The nanobody in this study covered a largely helical face of FlbT, a flagellar biosynthesis repressor from Alphaproteobacteria. Alanines and leucines made up much of that surface, with glutamine, asparagine and arginine among them. All structures and outcomes described here were predicted by computation, and none was measured.

Target sequence: MTLKLTLKPGERIAINGAVLVNGDRRAVFAVENQARILREKDILRPHEADSPAKQIYLPIMMMALEPEEKERFLPHYEARLTEFAEAVTDAAALQTCARLAAAVANEEFYLALTLCRRLIEFEKTRLAHVA

Starting nanobody: QVQLVESGGGLVQAGGSLRLSCAASGATSSLKLMTWFRQAPGKEREFVAAVVLSKDFPTYLPSVKGRFTISRDNAKNTVYLQMSSLKPEDTAVYYCGGEASVDDDDDDDYDYWGQGTQVTVSS

Folding the sequences together gives this model.
Amino acid sequence: MTLKLTLKPGERIAINGAVLVNGDRRAVFAVENQARILREKDILRPHEADSPAKQIYLPIMMMALEPEEKERFLPHYEARLTEFAEAVTDAAALQTCARLAAAVANEEFYLALTLCRRLIEFEKTRLAHVA
Amino acid sequence: QVQLVESGGGLVQAGGSLRLSCAASGATSSLKLMTWFRQAPGKEREFVAAVVLSKDFPTYLPSVKGRFTISRDNAKNTVYLQMSSLKPEDTAVYYCGGEASVDDDDDDDYDYWGQGTQVTVSS
Repeated sequence: MTLKLTLKPGERIAINGAVLVNGDRRAVFAVENQARILREKDILRPHEADSPAKQIYLPIMMMALEPEEKERFLPHYEARLTEFAEAVTDAAALQTCARLAAAVANEEFYLALTLCRRLIEFEKTRLAHVA
Repeated sequence: QVQLVESGGGLVQAGGSLRLSCAASGATSSLKLMTWFRQAPGKEREFVAAVVLSKDFPTYLPSVKGRFTISRDNAKNTVYLQMSSLKPEDTAVYYCGGEASVDDDDDDDYDYWGQGTQVTVSS
């Protein structure tokens, strides 16, 4: 299966754990085999992880890009999720934490990132109202 | 197809204990997550506790944490909810839900549901 990737000037993309930055022109690539890809909108840099849910996202993102190295990142992910779940009182957010944990346990890291984005959105709306 | 059957509900005085069971049968190897919910009359269904079946990672509603313990016996395809220090506000129908594929759509749309078991806590 061939996947066609079009990159904007300056766009970042993660492929199999390598983060690429496109040059100053539009680029088109054909990916001819399986690769682990995150588009720029889904890449979180360490300095951007300024919330508890984003701290969960980082190690999951690394496991999604480098599943062979998952044992390096699992302890970080587990610690951050446990801390988050202990601090949250919202039942729907806790149910999402349980679903996220199930996704990671089954090595469904892209699904886990999608679930973790829901926790990030919860933080934006709920913490702003509660604090 | 998976069938879930709850048992262990009943009438108990405040401060008492009950143990709920959720027995799974059928294609149970596909289950990834088991969750207990409860619903009191006139209230929305509420998440209570969940456990990932392949890993010991329980999650609890804060109001039950320290009083309720979720556990699993994978050999019997059964998940338990040990309830202690019960309060009248714990009165509800308790349902177990099972997910064979974890998704991000709806919090209440589990793949499989039991019929529910009534727990009544008197003061």

Residues are numbered sequentially along each chain, without an antibody numbering scheme. At the start, the binder's Leu33 in CDR1 lay against target Ala98, Arg99 and Ala102. CDR2 covered target Leu81, Leu94 and Ala101, framework residues met target Leu94 and Gln95, and the aspartate-rich CDR3 approached target Arg99 and Arg118. A script chose the substitutions, making each set on the running best.

Round 1 changed the binder's aspartate 108 to glutamine in CDR3, and the design ranked about the same. Neither side chain held a steady contact with the target. The salt bridge from binder Asp107 to target Arg99 disappeared at no evident cost.

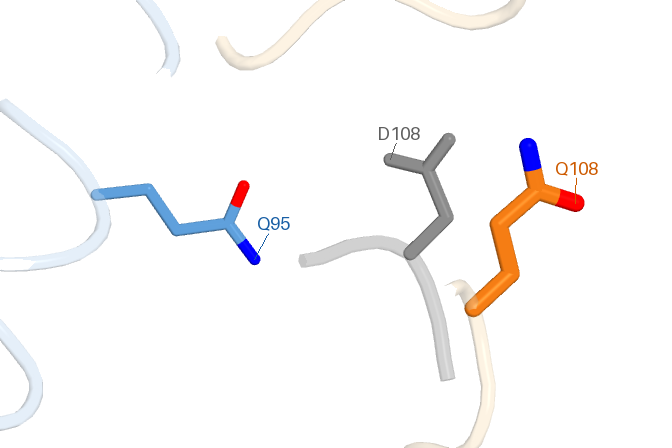
Aspartate 108 to glutamine near target Gln95, with the old side chain gray, the new one orange and the target blue, as in all close-ups. The close-ups each come from a single predicted structure, whose polar contacts are dashed; a bond that most other predictions lack is treated as absent in the text.

Round 2 changed aspartate 104 to glutamate, aspartate 105 to asparagine and aspartate 106 to arginine, leaving the ranking level. Binder positions 104 and 105 gave up their backbone hydrogen bonds to target Arg118. In exchange, Glu104 rested on target Leu111 and Arg106 made a backbone hydrogen bond to target Arg99, suggesting an adaptable loop.

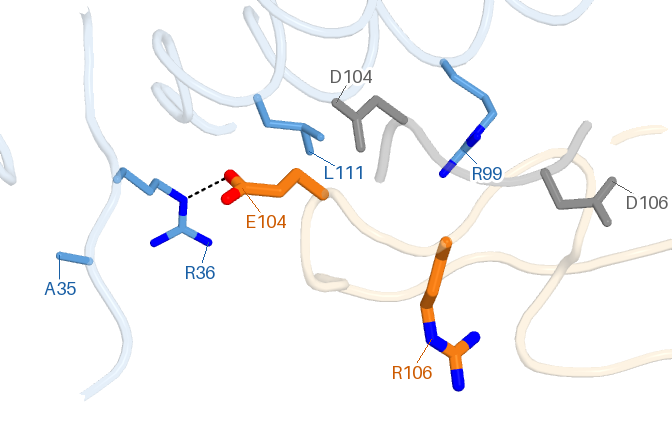
Aspartate 104 to glutamate and aspartate 106 to arginine, with the old binder laid onto the new pose, beside target Ala35, Arg36, Arg99 and Leu111.

In round 3, leucine 33 to serine ranked far lower. The binder's leucine had spanned target Ala98, Arg99 and Ala102, whereas serine only grazed Ala102. Alanines leave room on a helix for an incoming hydrophobic group, and a small polar side chain probably left that room unfilled.

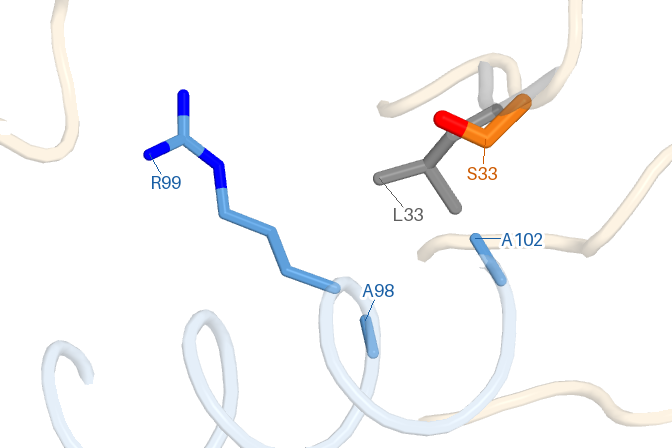
Leucine 33 to serine, with target Ala98, Arg99 and Ala102.

Round 4 tried leucine 33 to phenylalanine, which also ranked much lower. The ring reached target Arg99 and Ala102 but missed Ala98, and binder Lys32, Thr59 and Leu61 lost their contacts with target Asn106, Leu94 and Ala91, respectively. Hydrophobicity alone was evidently insufficient, and the rigid ring may have unsettled the surrounding fit.

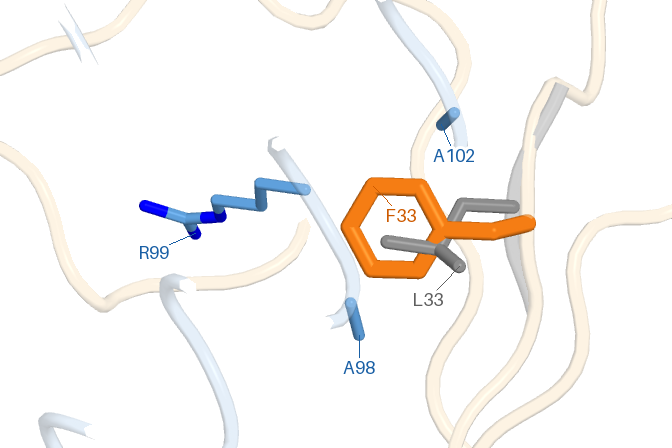
Leucine 33 to phenylalanine, with target Ala98, Arg99 and Ala102.

Round 5 combined leucine 33 to glutamate with phenylalanine 57 to isoleucine and threonine 59 to isoleucine in CDR2. It ranked far lower, and the binder could not be placed reliably. Binder Phe57 had covered target Leu81 and Ala101, and Thr59 had met target Leu94. Burying a charge at position 33 was a plausible cause, but the effects could not be separated.

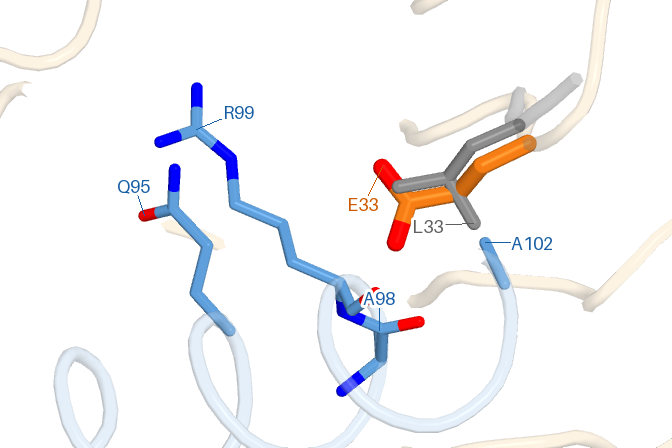
Leucine 33 to glutamate, with target Gln95, Ala98, Arg99 and Ala102.

Alanine 50 to lysine in CDR2 and aspartate 103 to leucine in CDR3 came together in round 6, which ranked far lower. The predicted binding arrangement became uncertain. Binder Ala50 had sat just at the edge of target Ala98, so a long, charged lysine may have had no room there. Binder Asp103 had only brushed target Arg99, Leu111 and Leu115.

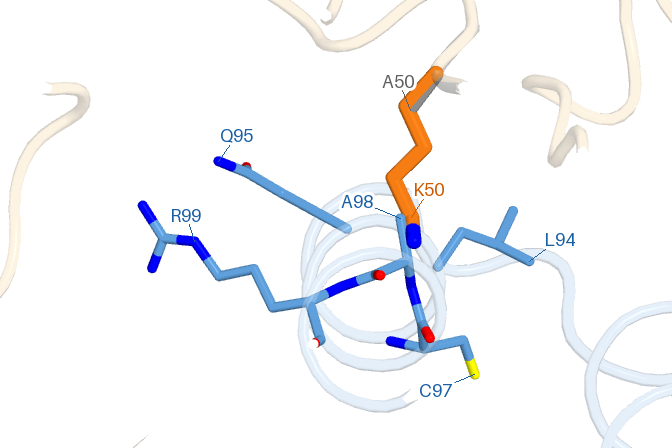
Alanine 50 to lysine, with the variant laid onto the earlier pose, beside target Leu94, Gln95, Cys97, Ala98 and Arg99.

Round 7 made aspartate 103 to methionine alone, and the ranking hardly moved. Methionine likewise made only glancing contact, with target Arg99 and Leu115. This tolerance of a hydrophobic residue pointed toward the lysine as the trouble in round 6, without proving it.

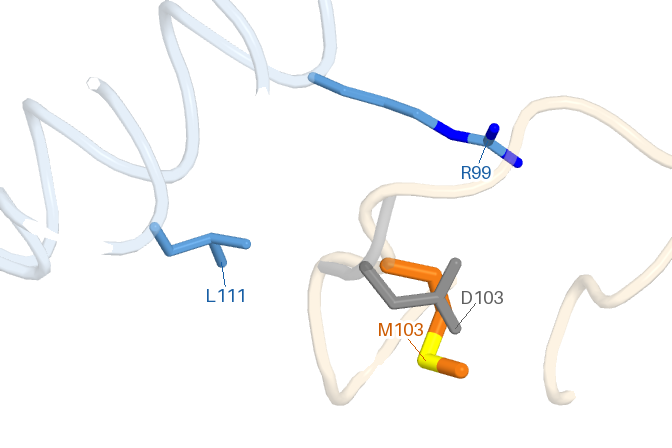
Aspartate 103 to methionine, with target Arg99 and Leu111.

With aspartate 104 to leucine, round 8 ranked about the same. The binder's new leucine kept the backbone hydrogen bond to target Arg118 and extended its contacts from target Thr114 to Leu111, Leu115 and Arg118. Binder Asp105 and Asp107 lost contacts meanwhile, perhaps cancelling any benefit.

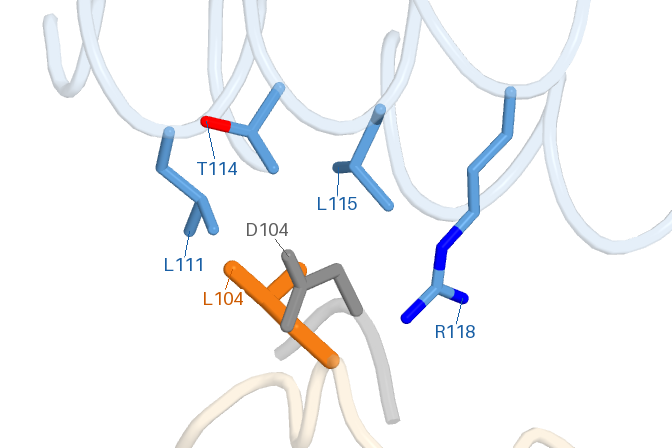
Aspartate 104 to leucine, with target Leu111, Thr114, Leu115 and Arg118.

Round 9 changed leucine 33 to phenylalanine, phenylalanine 57 to glutamine and aspartate 107 to tyrosine, and ranked far lower. No dependable model of the complex emerged. Phe33 had already been costly alone. The other substitutions removed the binder's ring over target Leu81 and the charge paired with target Arg99, but their shares were unknown.

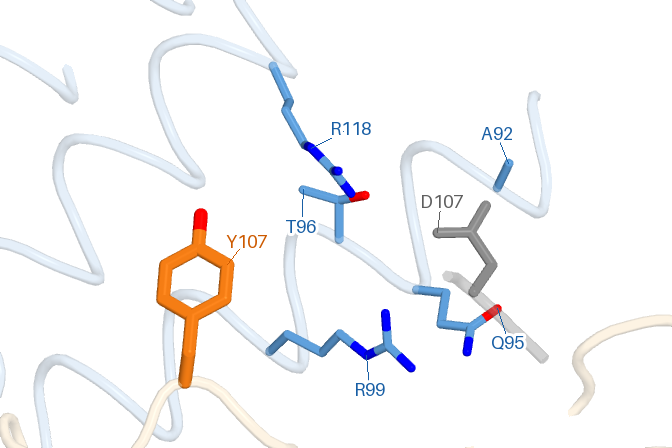
Aspartate 107 to tyrosine, with the variant laid onto the earlier pose, beside target Ala92, Gln95, Thr96, Arg99 and Arg118.

In round 10, serine 54 to leucine in CDR2 ranked higher. Serine had scarcely reached target Ala105 and Asn106, whereas leucine settled against both. The longer side chain probably helped by covering more of the helix, although binder Leu33, Phe47 and Leu61 each lost some contact. This design became the running best.

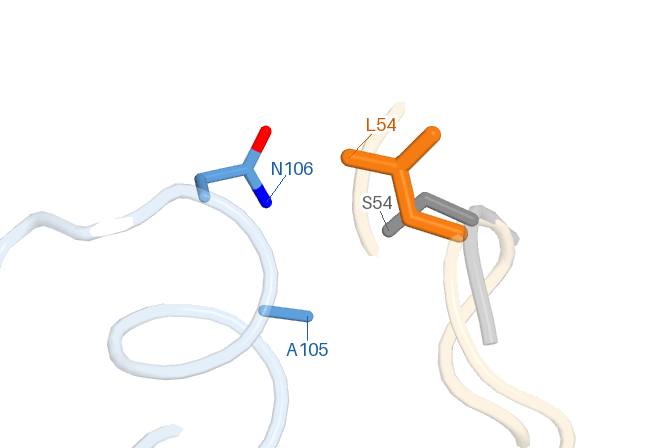
Serine 54 to leucine, with target Ala105 and Asn106.

Round 11 paired aspartate 105 to glutamate with aspartate 107 to isoleucine and ranked level with the running best. Binder position 105 stayed clear of the target. Ile107 gave up salt bridges to target Arg99 and Arg118 but kept the backbone hydrogen bond to Arg99. Exposed salt bridges compete with water, which may explain why their loss mattered so little.

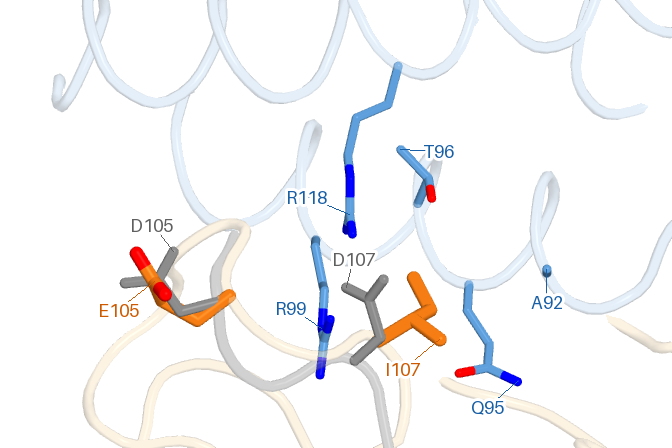
Aspartate 107 to isoleucine and aspartate 105 to glutamate, with target Ala92, Gln95, Thr96, Arg99 and Arg118.

Glutamate 99 to glutamine, aspartate 104 to valine and aspartate 107 to histidine left the ranking essentially unchanged in round 12. The binder's positions 99 and 107 both lost their salt bridges. Val104 lay against target Thr114 and Arg118, with a backbone hydrogen bond to the latter. Again, the acidic side chains appeared replaceable.

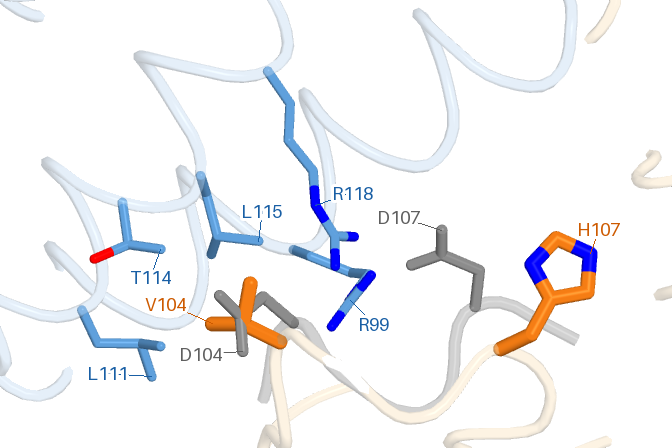
Aspartate 104 to valine and aspartate 107 to histidine, with target Arg99, Leu111, Thr114, Leu115 and Arg118.

Round 13 changed leucine 53 to isoleucine, aspartate 104 to serine and aspartate 105 to glutamate, and it ranked higher. Binder position 53 had no steady target contact before or after. Ser104 traded contact with target Thr114 and Leu115 for backbone hydrogen bonds to Arg99 and Arg118, while Glu105 leaned on Arg118. Binder Glu99, Val102 and Asp103 also gained contacts, suggesting a better-seated CDR3. No substitution could be credited alone, and all three entered the running best.

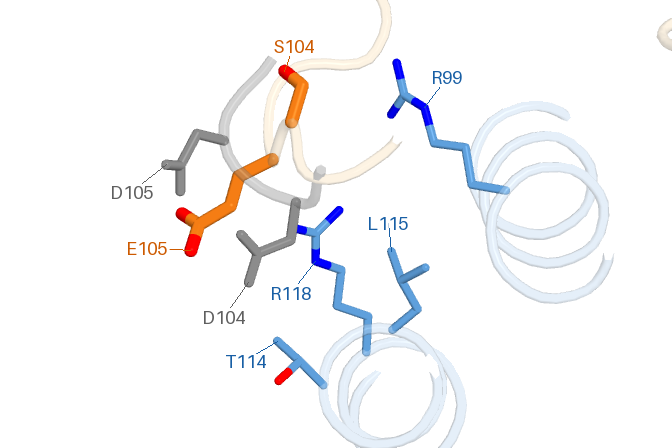
Aspartate 104 to serine and aspartate 105 to glutamate, with target Arg99, Thr114, Leu115 and Arg118.

Round 14 brought leucine 54 to histidine, lysine 55 to tyrosine and tyrosine 110 to tryptophan, with little change in rank. Binder His54 let go of target Ala105 and Asn106, and Trp110 lost the hydrogen bond to target Gln95. Tyr55 replaced a salt bridge to target Glu78 with a hydrogen bond and also covered target Ala101 and Ala105, possibly offsetting those losses.

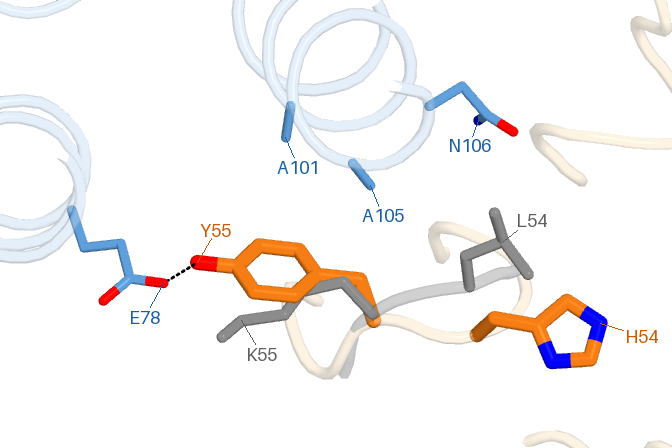
Lysine 55 to tyrosine and leucine 54 to histidine, with target Glu78, Ala101, Ala105 and Asn106.

Glutamate 105 to asparagine, in round 15, ranked about the same. The binder's contact from this position to target Arg118 vanished, so it was probably not the basis of the gain in round 13.

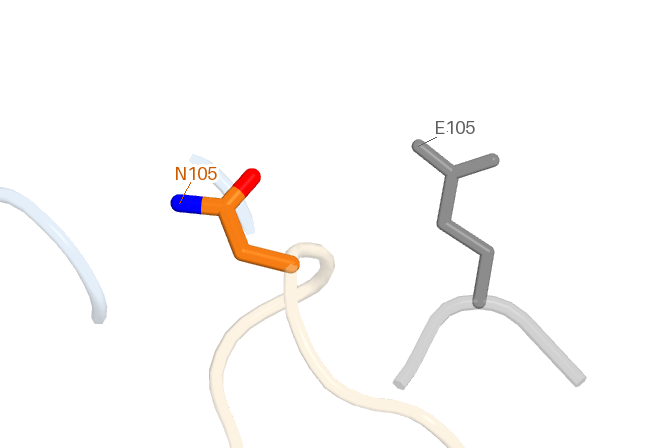
Glutamate 105 to asparagine, with the old binder laid onto the new pose and no target residue close enough to be drawn.

In round 16, leucine 33 to tyrosine ranked far lower. Tyrosine formed a hydrogen bond to target Arg99 and touched Ala102 but, like phenylalanine, missed Ala98. Binder Thr59 and Pro62 came away from target Leu94, and binder Lys32 lost a salt bridge to target Glu108. New contacts elsewhere did not make up for what seemed a poor fit in shape.

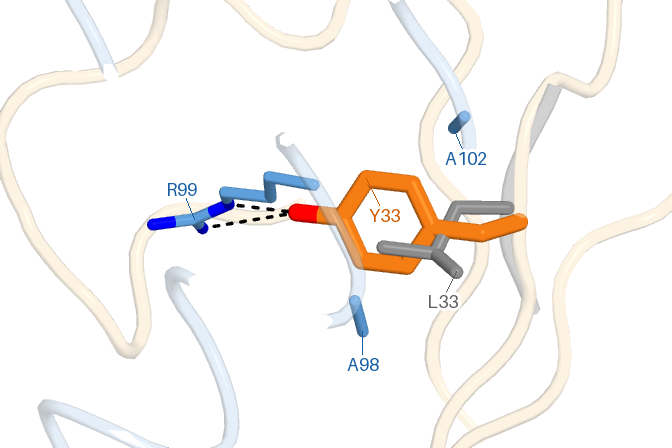
Leucine 33 to tyrosine, with target Ala98, Arg99 and Ala102.

Round 17 changed leucine 54 to lysine and neither rose nor fell appreciably. The binder's lysine still lay against target Ala105 and Asn106, probably because its hydrocarbon stem could stand in for leucine while its charge stayed in water.

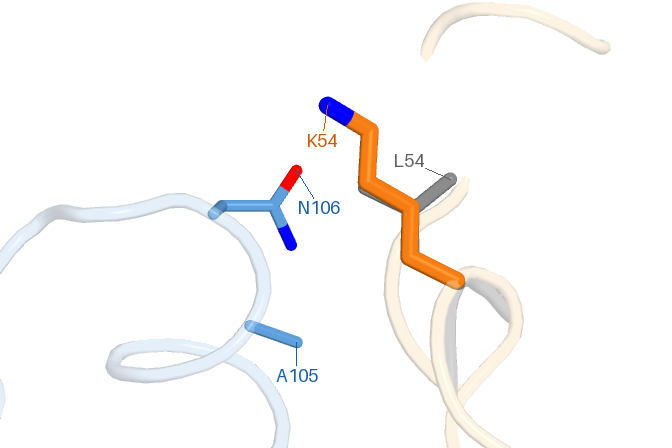
Leucine 54 to lysine, with target Ala105 and Asn106.

Round 18 combined lysine 55 to serine with aspartate 56 to glycine in CDR2 and ranked higher. Binder Ser55 lost the salt bridge to target Glu78 and only skimmed target Ala105, while position 56 remained out of steady contact. The contacts did not explain the gain, though glycine may have eased the turn of the loop. Both substitutions were kept.

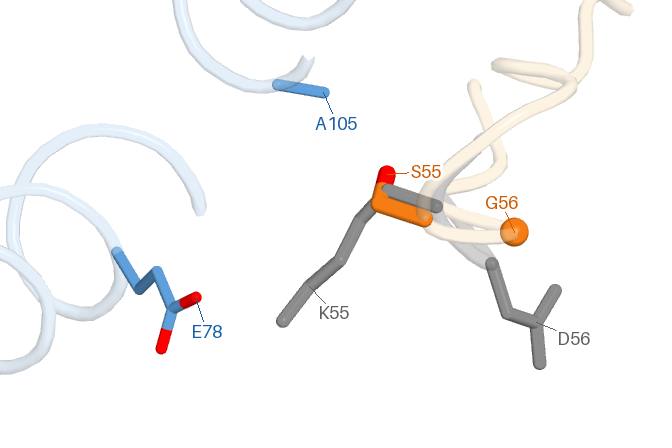
Lysine 55 to serine and aspartate 56 to glycine, with target Glu78 and Ala105.

That design was the best overall. It carried Ile53, Leu54, Ser55, Gly56, Ser104 and Glu105, ranked far higher than the start, and had a confidently predicted interface.

Final nanobody: QVQLVESGGGLVQAGGSLRLSCAASGATSSLKLMTWFRQAPGKEREFVAAVVILSGFPTYLPSVKGRFTISRDNAKNTVYLQMSSLKPEDTAVYYCGGEASVDSEDDDDYDYWGQGTQVTVSS

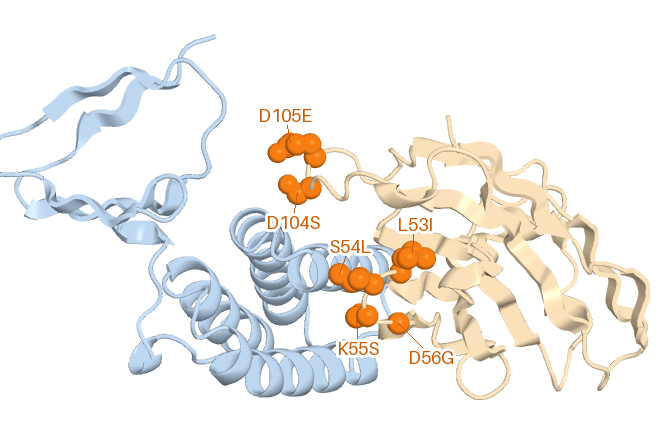
The final complex, with the target pale blue, the binder pale orange and the side chains that differ from the start as orange spheres.

Against this target, the predictions favored close nonpolar coverage of the alanine-rich helix. Binder position 33 needed leucine over target Ala98, Arg99 and Ala102, since both serine and aromatic rings ranked far lower. Position 54 favored enough length to reach target Ala105 and Asn106, which leucine or lysine supplied. Binder Val52, Phe57, Thr59 and Pro62 extended the coverage over target Ala101, Leu81 and Leu94, although none was tested alone.

The predictions also favored serine and glycine together at binder positions 55 and 56, and Ser104 in combination with Ile53 and Glu105. CDR3 met target Arg99 and Arg118 through backbone hydrogen bonds and salt bridges, but its acidic side chains were largely exchangeable, and added hydrophobic ones brought no gain. The clearest thing to avoid was replacing Leu33. Lysine at position 50 and the loss of Phe57 also warranted caution, as each appeared only in combinations that ranked far lower.